# Substitutions in a minibinder directed at a Chlamydiia acylphosphatase

Target, acylphosphatase from Chlamydiia (possibly a single domain): MSDFEFKNIKLELHVIVWGRVQGVGFRMAARHYALKYNLVGSVQNLEDGNVEIFAQGSRQELEKFIQDIKDHFNHGYIARMDTKYSKPTHAFHQFMILS

Starting minibinder, 87 residues: MSIIEKKAKEAEKRIEEVEKILEEKKDKLTEEEKKKLEMILYDLKILLAYLLGQGPEEIDIEDLFGFYDVSSEKFEFIIKFLKKKFL

The target site comprises a loop at G23–G25, a helical stretch from F26 to K36, and a second helical patch at D68–H72, followed by loop residues F73, N74 and Y77. The binder meets it with helix 2, helix 3 and their connecting loop. The structures and binding effects described, however plausible, are only predictions and have not been measured. Each candidate is made from, and compared with, the parent sequence, meaning the best design so far.

## Y50F, D63L, F67V and E73L

In binder helix 2, Y50 contacts target M28 and hydrogen-bonds to H32. In helix 3, D63 pairs with target R27, F67 rests against target M28, A29 and H72, and E73 hydrogen-bonds to target Y77. Predicted affinity following the four substitutions turns out far lower. The candidate cannot be placed reliably on the target. Removing polar bonds while shrinking a packing residue may be responsible, but the effects cannot be separated.

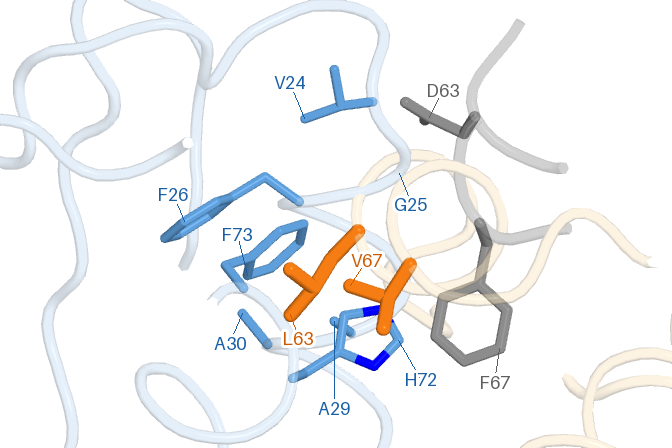
F67V and D63L overlaid on the parent pose near target G25, A29 and H72, with old side chains gray, new ones orange and target residues blue. Throughout, dashed lines are the polar contacts of just the one model drawn; a bond that most other predictions lack is treated as absent in the text.

## V70W

V70, in binder helix 3, sits among target V24, H72, F73 and Y77. Given V70W, the candidate is expected to fall far short of the parent sequence. No dependable binding mode emerges, probably because the indole is too large for the space that valine occupies.

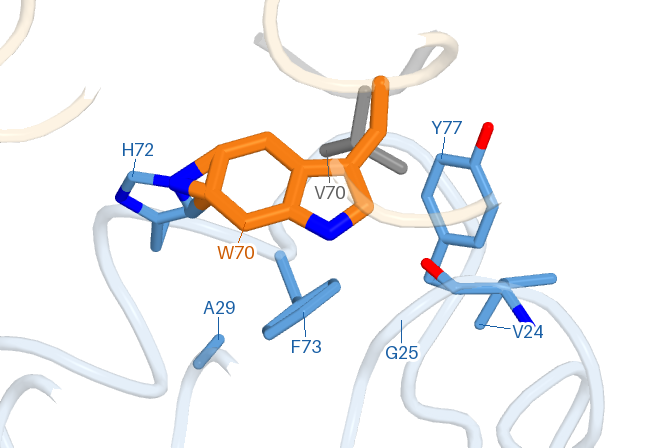
V70W with target V24, H72, F73 and Y77.

## I46Q and D63Q

I46 in binder helix 2 lies against target H32, while D63 in helix 3 forms a salt bridge with target R27. Of the parent sequence and the double glutamine candidate, the better predicted binder is by far the parent. The candidate's placement is uncertain, and the loss of either a nonpolar contact or a negative charge could contribute.

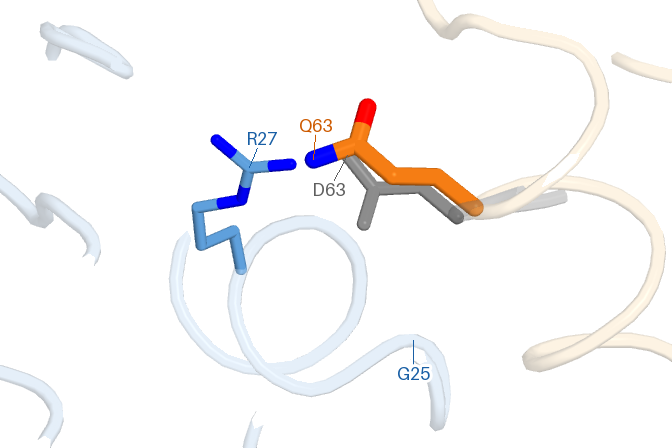
D63Q overlaid on the parent pose beside target G25 and R27.

## L64H and G66R

In binder helix 3, L64 contacts target M28 and G66 grazes the target's G23–G25 loop. The computed consequence of L64H and G66R for complex formation is a large loss. No reliable complex is obtained. Arginine may crowd the loop, or histidine may be too polar a partner for methionine.

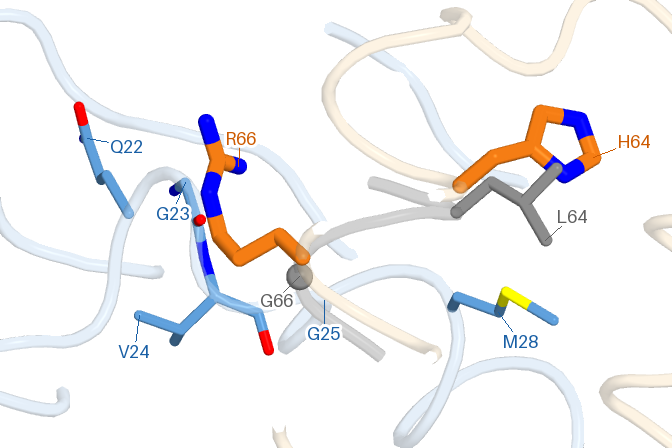
G66R and L64H overlaid on the parent pose near target G23, V24, G25 and M28.

## I46V

This substitution removes one carbon from the helix 2 side chain that meets target H32. If I46V is made, binding is likely to be poorer. Valine still reaches that histidine, and binder Y42, D43 and F67 gain contacts with it. However, binder Y50 loses both its packing and its hydrogen bond there, and Y42 leaves target Y33. The cost may lie in this rearrangement of neighbours.

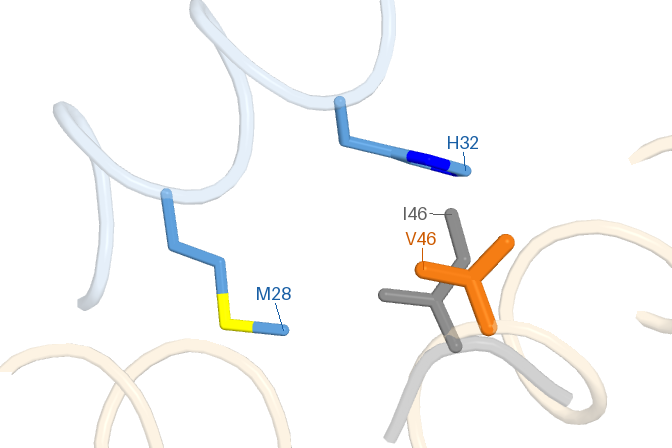
I46V with target M28 and H32.

## E62D and D63E

Two adjacent acids in binder helix 3 exchange lengths: E62, which touches target G23, and D63, which pairs with target R27. Modelled affinity following E62D and D63E turns out higher, and the candidate becomes the parent sequence.

D62 keeps only marginal contact with target G23. E63 retains the salt bridge, lies against target G25, R27 and M28, and hydrogen-bonds to the backbone of F26, R27 and M28. The first turn of a helix exposes amide groups that suit a carboxylate, and the extra methylene plausibly brings them within reach, although this pair does not isolate that effect.

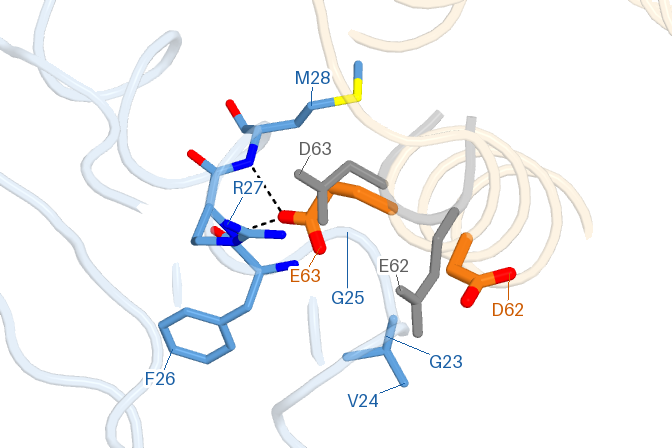
D63E and E62D with target G23 through M28.

## M39N and Y42F

In binder helix 2, M39 contacts target Y33 and D68. Nearby, Y42 lies against target Y33 and K36 and hydrogen-bonds to the H32 backbone. Given M39N and Y42F, the candidate is expected to bind much less well than the parent sequence. Its geometry is unresolved, so either the short, polar asparagine or the missing hydroxyl could be responsible.

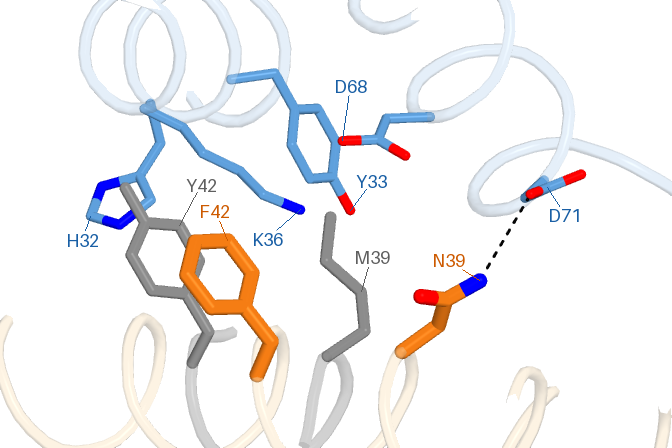
Y42F and M39N with target H32, Y33, K36 and D68.

## M39N and D43A

Binder M39, against target Y33 and D68, now changes together with D43, a helix 2 residue that hydrogen-bonds to target Y33 and H72. Between parent sequence and candidate, the prediction strongly favors the parent. The candidate has no trustworthy pose. Suspicion falls on M39N, which it shares with the preceding candidate, but that substitution is not tested alone.

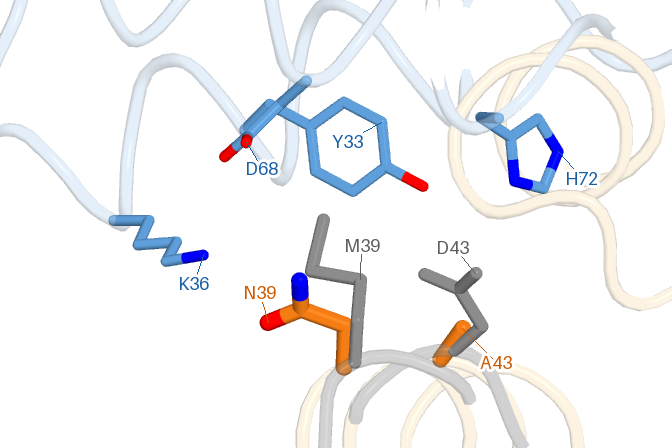
M39N and D43A overlaid on the parent pose near target Y33, D68 and H72.

## L37A and K74L

L37 in binder helix 2 has no consistent target contact, whereas K74 in helix 3 leans on target H72. For complex formation, L37A and K74L bring a large predicted loss. With no settled pose, the cause is conjectural: alanine may weaken the binder's own packing, or branched leucine may substitute poorly for the long, flexible lysine.

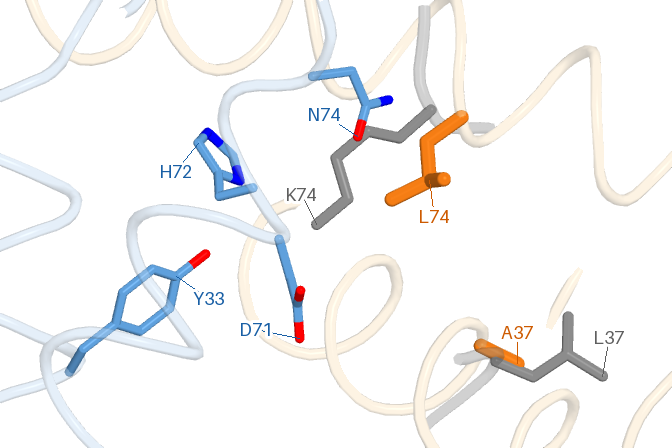
K74L and L37A overlaid on the parent pose near target D71, H72 and N74.

## Y42I, D43H, E57F and S71P

Binder Y42 and D43 in helix 2 together engage target H32, Y33, K36 and H72. The binder's loop residue E57 pairs with target R31, and its helix 3 residue S71 brushes target H72. If all four substitutions are made, binding is likely to be far poorer. No credible complex results. Proline within a helix and the loss of a salt bridge are among several possible causes.

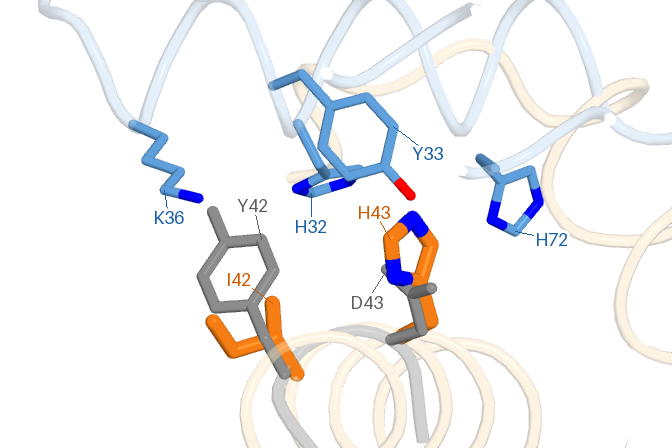
Y42I and D43H overlaid on the parent pose near target H32, Y33, K36 and H72.

## Y42F, P56D, D69R and S71V

Binder Y42 contacts target Y33, K36 and the H32 backbone, and P56 in the binder loop also touches target H32. In helix 3, D69 has no regular partner and S71 only skims target H72. Computed affinity following these substitutions turns out higher, and all four are carried forward.

F42 gives up the hydrogen bond but stays against target Y33 and K36. D56 forms a salt bridge with target R31, R69 hydrogen-bonds to the target G23 backbone, and V71 remains peripheral. Binder M39 also gains contact with target D71, and binder K74 bonds to the target H72 backbone. The added polar contacts plausibly explain the gain, though no single substitution can be credited.

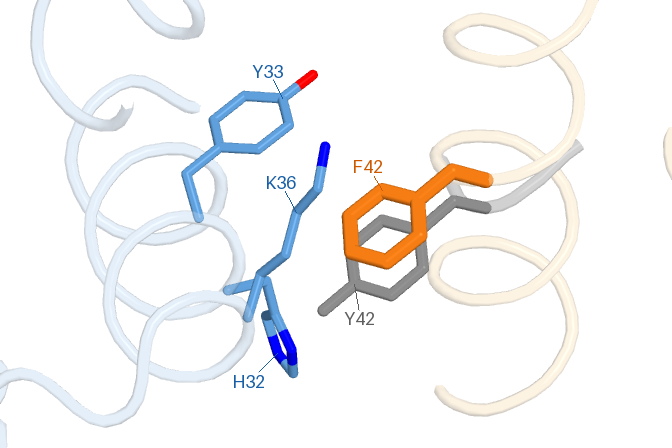
Y42F with target H32, Y33 and K36.

## K35Y, E63D, G66T and F67Y

Binder K35 in helix 2 and G66 in helix 3 lightly touch target D71 and G23–G25, respectively. Binder E63 engages target R27 and the surrounding backbone, and binder F67 sits against target G25, M28, A29 and H72. Given these substitutions, the candidate is expected to fall far below the parent sequence. Its placement is unreliable. A shorter acid, or added bulk at positions 66 and 67, could disrupt the fit.

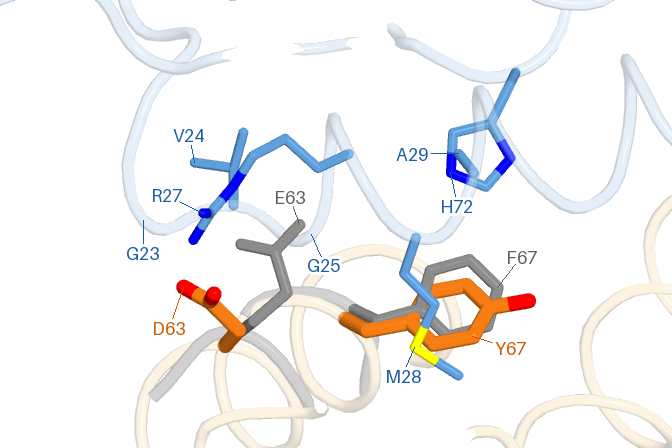
E63D and F67Y overlaid on the parent pose near target G25, R27, M28 and H72.

## E63D

Here the sole change shortens binder E63, which pairs with target R27 and bonds to the F26–M28 backbone. Of the two sequences, the better modelled binder is the parent, by a wide margin. D63 keeps the salt bridge but loses the backbone hydrogen bonds and the contact with target G25. Charge alone therefore appears insufficient, which supports D63E as the source of the earlier gain from exchanging the two acids.

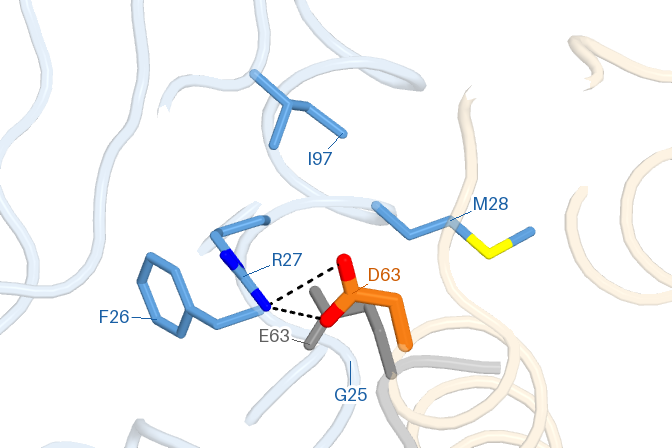
E63D with target G25, F26, R27 and M28.

## I46V in the current parent sequence

Binder I46 still rests on target H32, now in a sequence that includes F42, D56 and E63. The predicted consequence of I46V for complex formation is essentially no difference, and I46 is retained. Valine preserves the contact without the rearrangement seen before, suggesting that its cost depends on the surrounding residues.

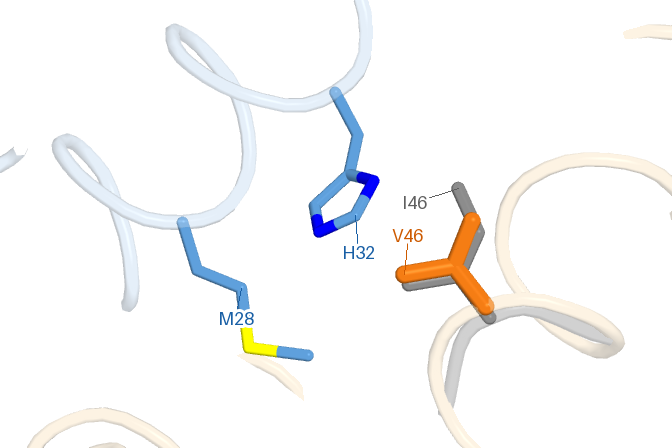
I46V beside target M28 and H32.

## L87A

L87, the binder's C-terminal residue, makes no persistent contact with the target. If L87A is made, binding is likely to be comparable, and the parent sequence stands. Alanine likewise has no steady partner, consistent with a position outside the interface.

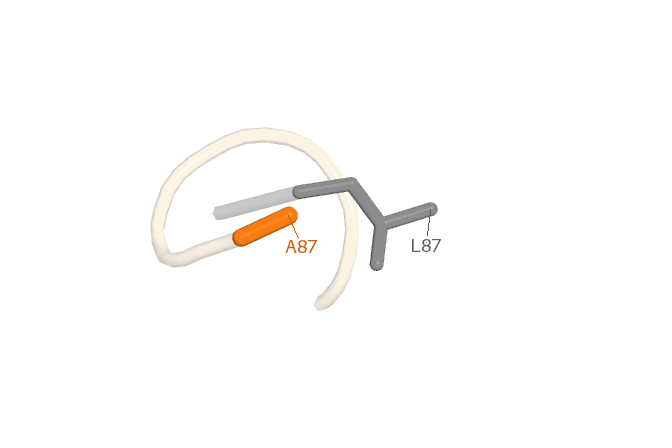
L87A, with no target residue near enough to be drawn.

## D43A

D43 in binder helix 2 hydrogen-bonds to target Y33 and H72. Predicted affinity following D43A turns out higher, and the substitution joins the parent sequence. Alanine scarcely reaches target H72. Binder E63 gains packing against target M28, while binder K74 trades its hydrogen bond to target H72 for one to the D71 backbone.

One interpretation is that the aspartate's bonds do not repay the cost of removing water from its charge. The result also strengthens the case against M39N in the earlier pairing, although the background differs.

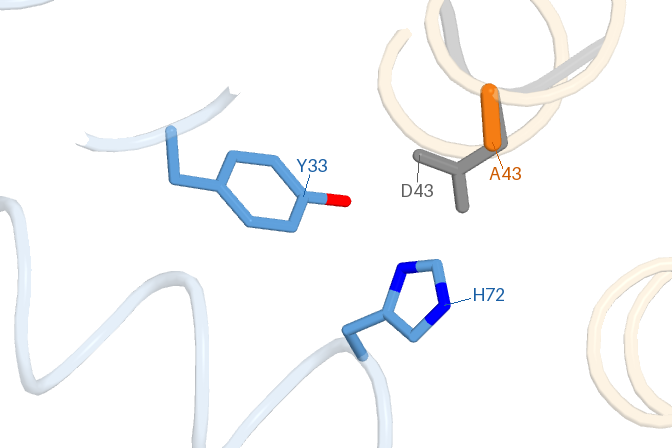
D43A with target Y33 and H72.

## M39Q

M39 in binder helix 2 now contacts target Y33, D68, D71 and H72. Of the parent sequence and the M39Q candidate, neither is predicted to bind appreciably better, so methionine stays. Glutamine lies against target Y33, D71 and H72 and hydrogen-bonds to Y33 and the D68 backbone. Set beside the asparagine candidates, this suggests that reach matters more here than strict hydrophobicity.

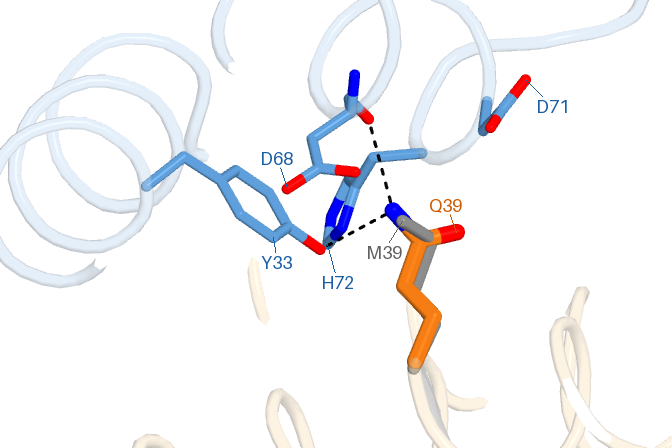
M39Q with target Y33, D68, D71 and H72.

## L47K and E57Y

L47 in binder helix 2 has no sustained target contact, and E57 in the binder loop forms a salt bridge with target R31. Given L47K and E57Y, the candidate is expected to trail the parent sequence by a large margin. No clear binding mode is found. Tyrosine cannot keep the charge pair, and lysine may disturb the binder's fold, but their shares are unknown.

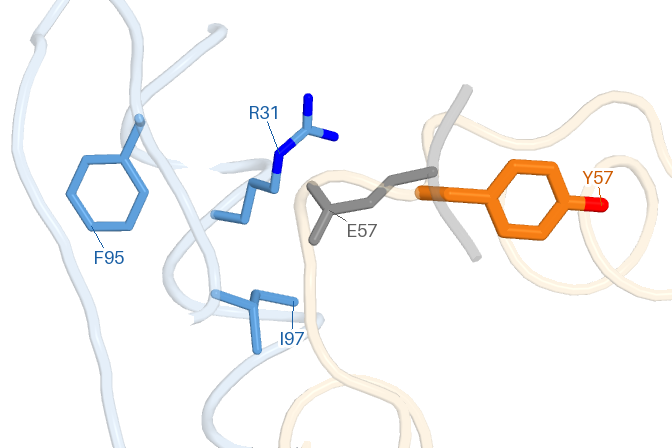
E57Y overlaid on the parent pose near target R31, F95 and I97.

## The resulting design

The best design carries Y42F, D43A, P56D, E62D, D63E, D69R and S71V. It is predicted to bind far better than the starting sequence, and its interface is modelled with confidence.

Final sequence: MSIIEKKAKEAEKRIEEVEKILEEKKDKLTEEEKKKLEMILFALKILLAYLLGQGDEEIDIDELFGFYRVVSEKFEFIIKFLKKKFL

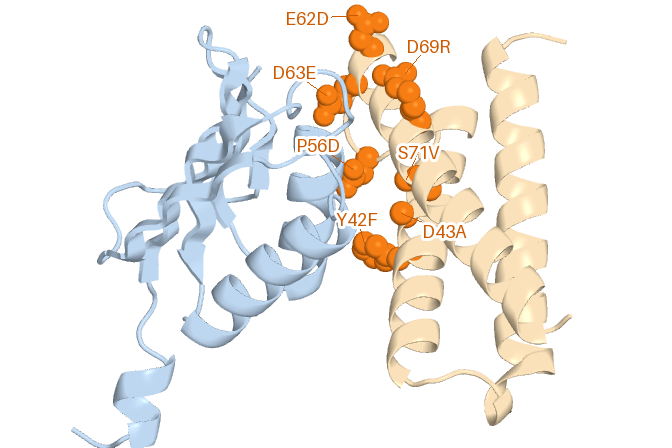
The whole final complex, with the target pale blue, the binder pale orange and side chains that differ from the start as orange spheres.

## What the predictions favor

The clearest preference is for glutamate at binder position 63, long enough to reach the target's F26–M28 backbone while pairing with R27. The favored design also directs loop acids at the target's arginines, D56 and E57 at R31 and D60 at R27. Binder R69, E73 and K74 add hydrogen bonds to target G23, Y77 and D71, respectively, though their individual value is untested.

Packing comes from aromatic and aliphatic residues: binder F42, I46, Y50, L64 and F67 cover the target helix from M28 to K36, and compact V70 fits among target V24, F73 and Y77. The predictions favor alanine over aspartate at binder position 43 and accept either methionine or glutamine at 39.

They argue directly against aspartate at binder position 63 and tryptophan at 70, while valine at 46 is neutral at best. With less certainty, since the evidence comes from combined substitutions, they discourage asparagine at 39, bulk at 66, proline in helix 3 and removal of the acid at 57.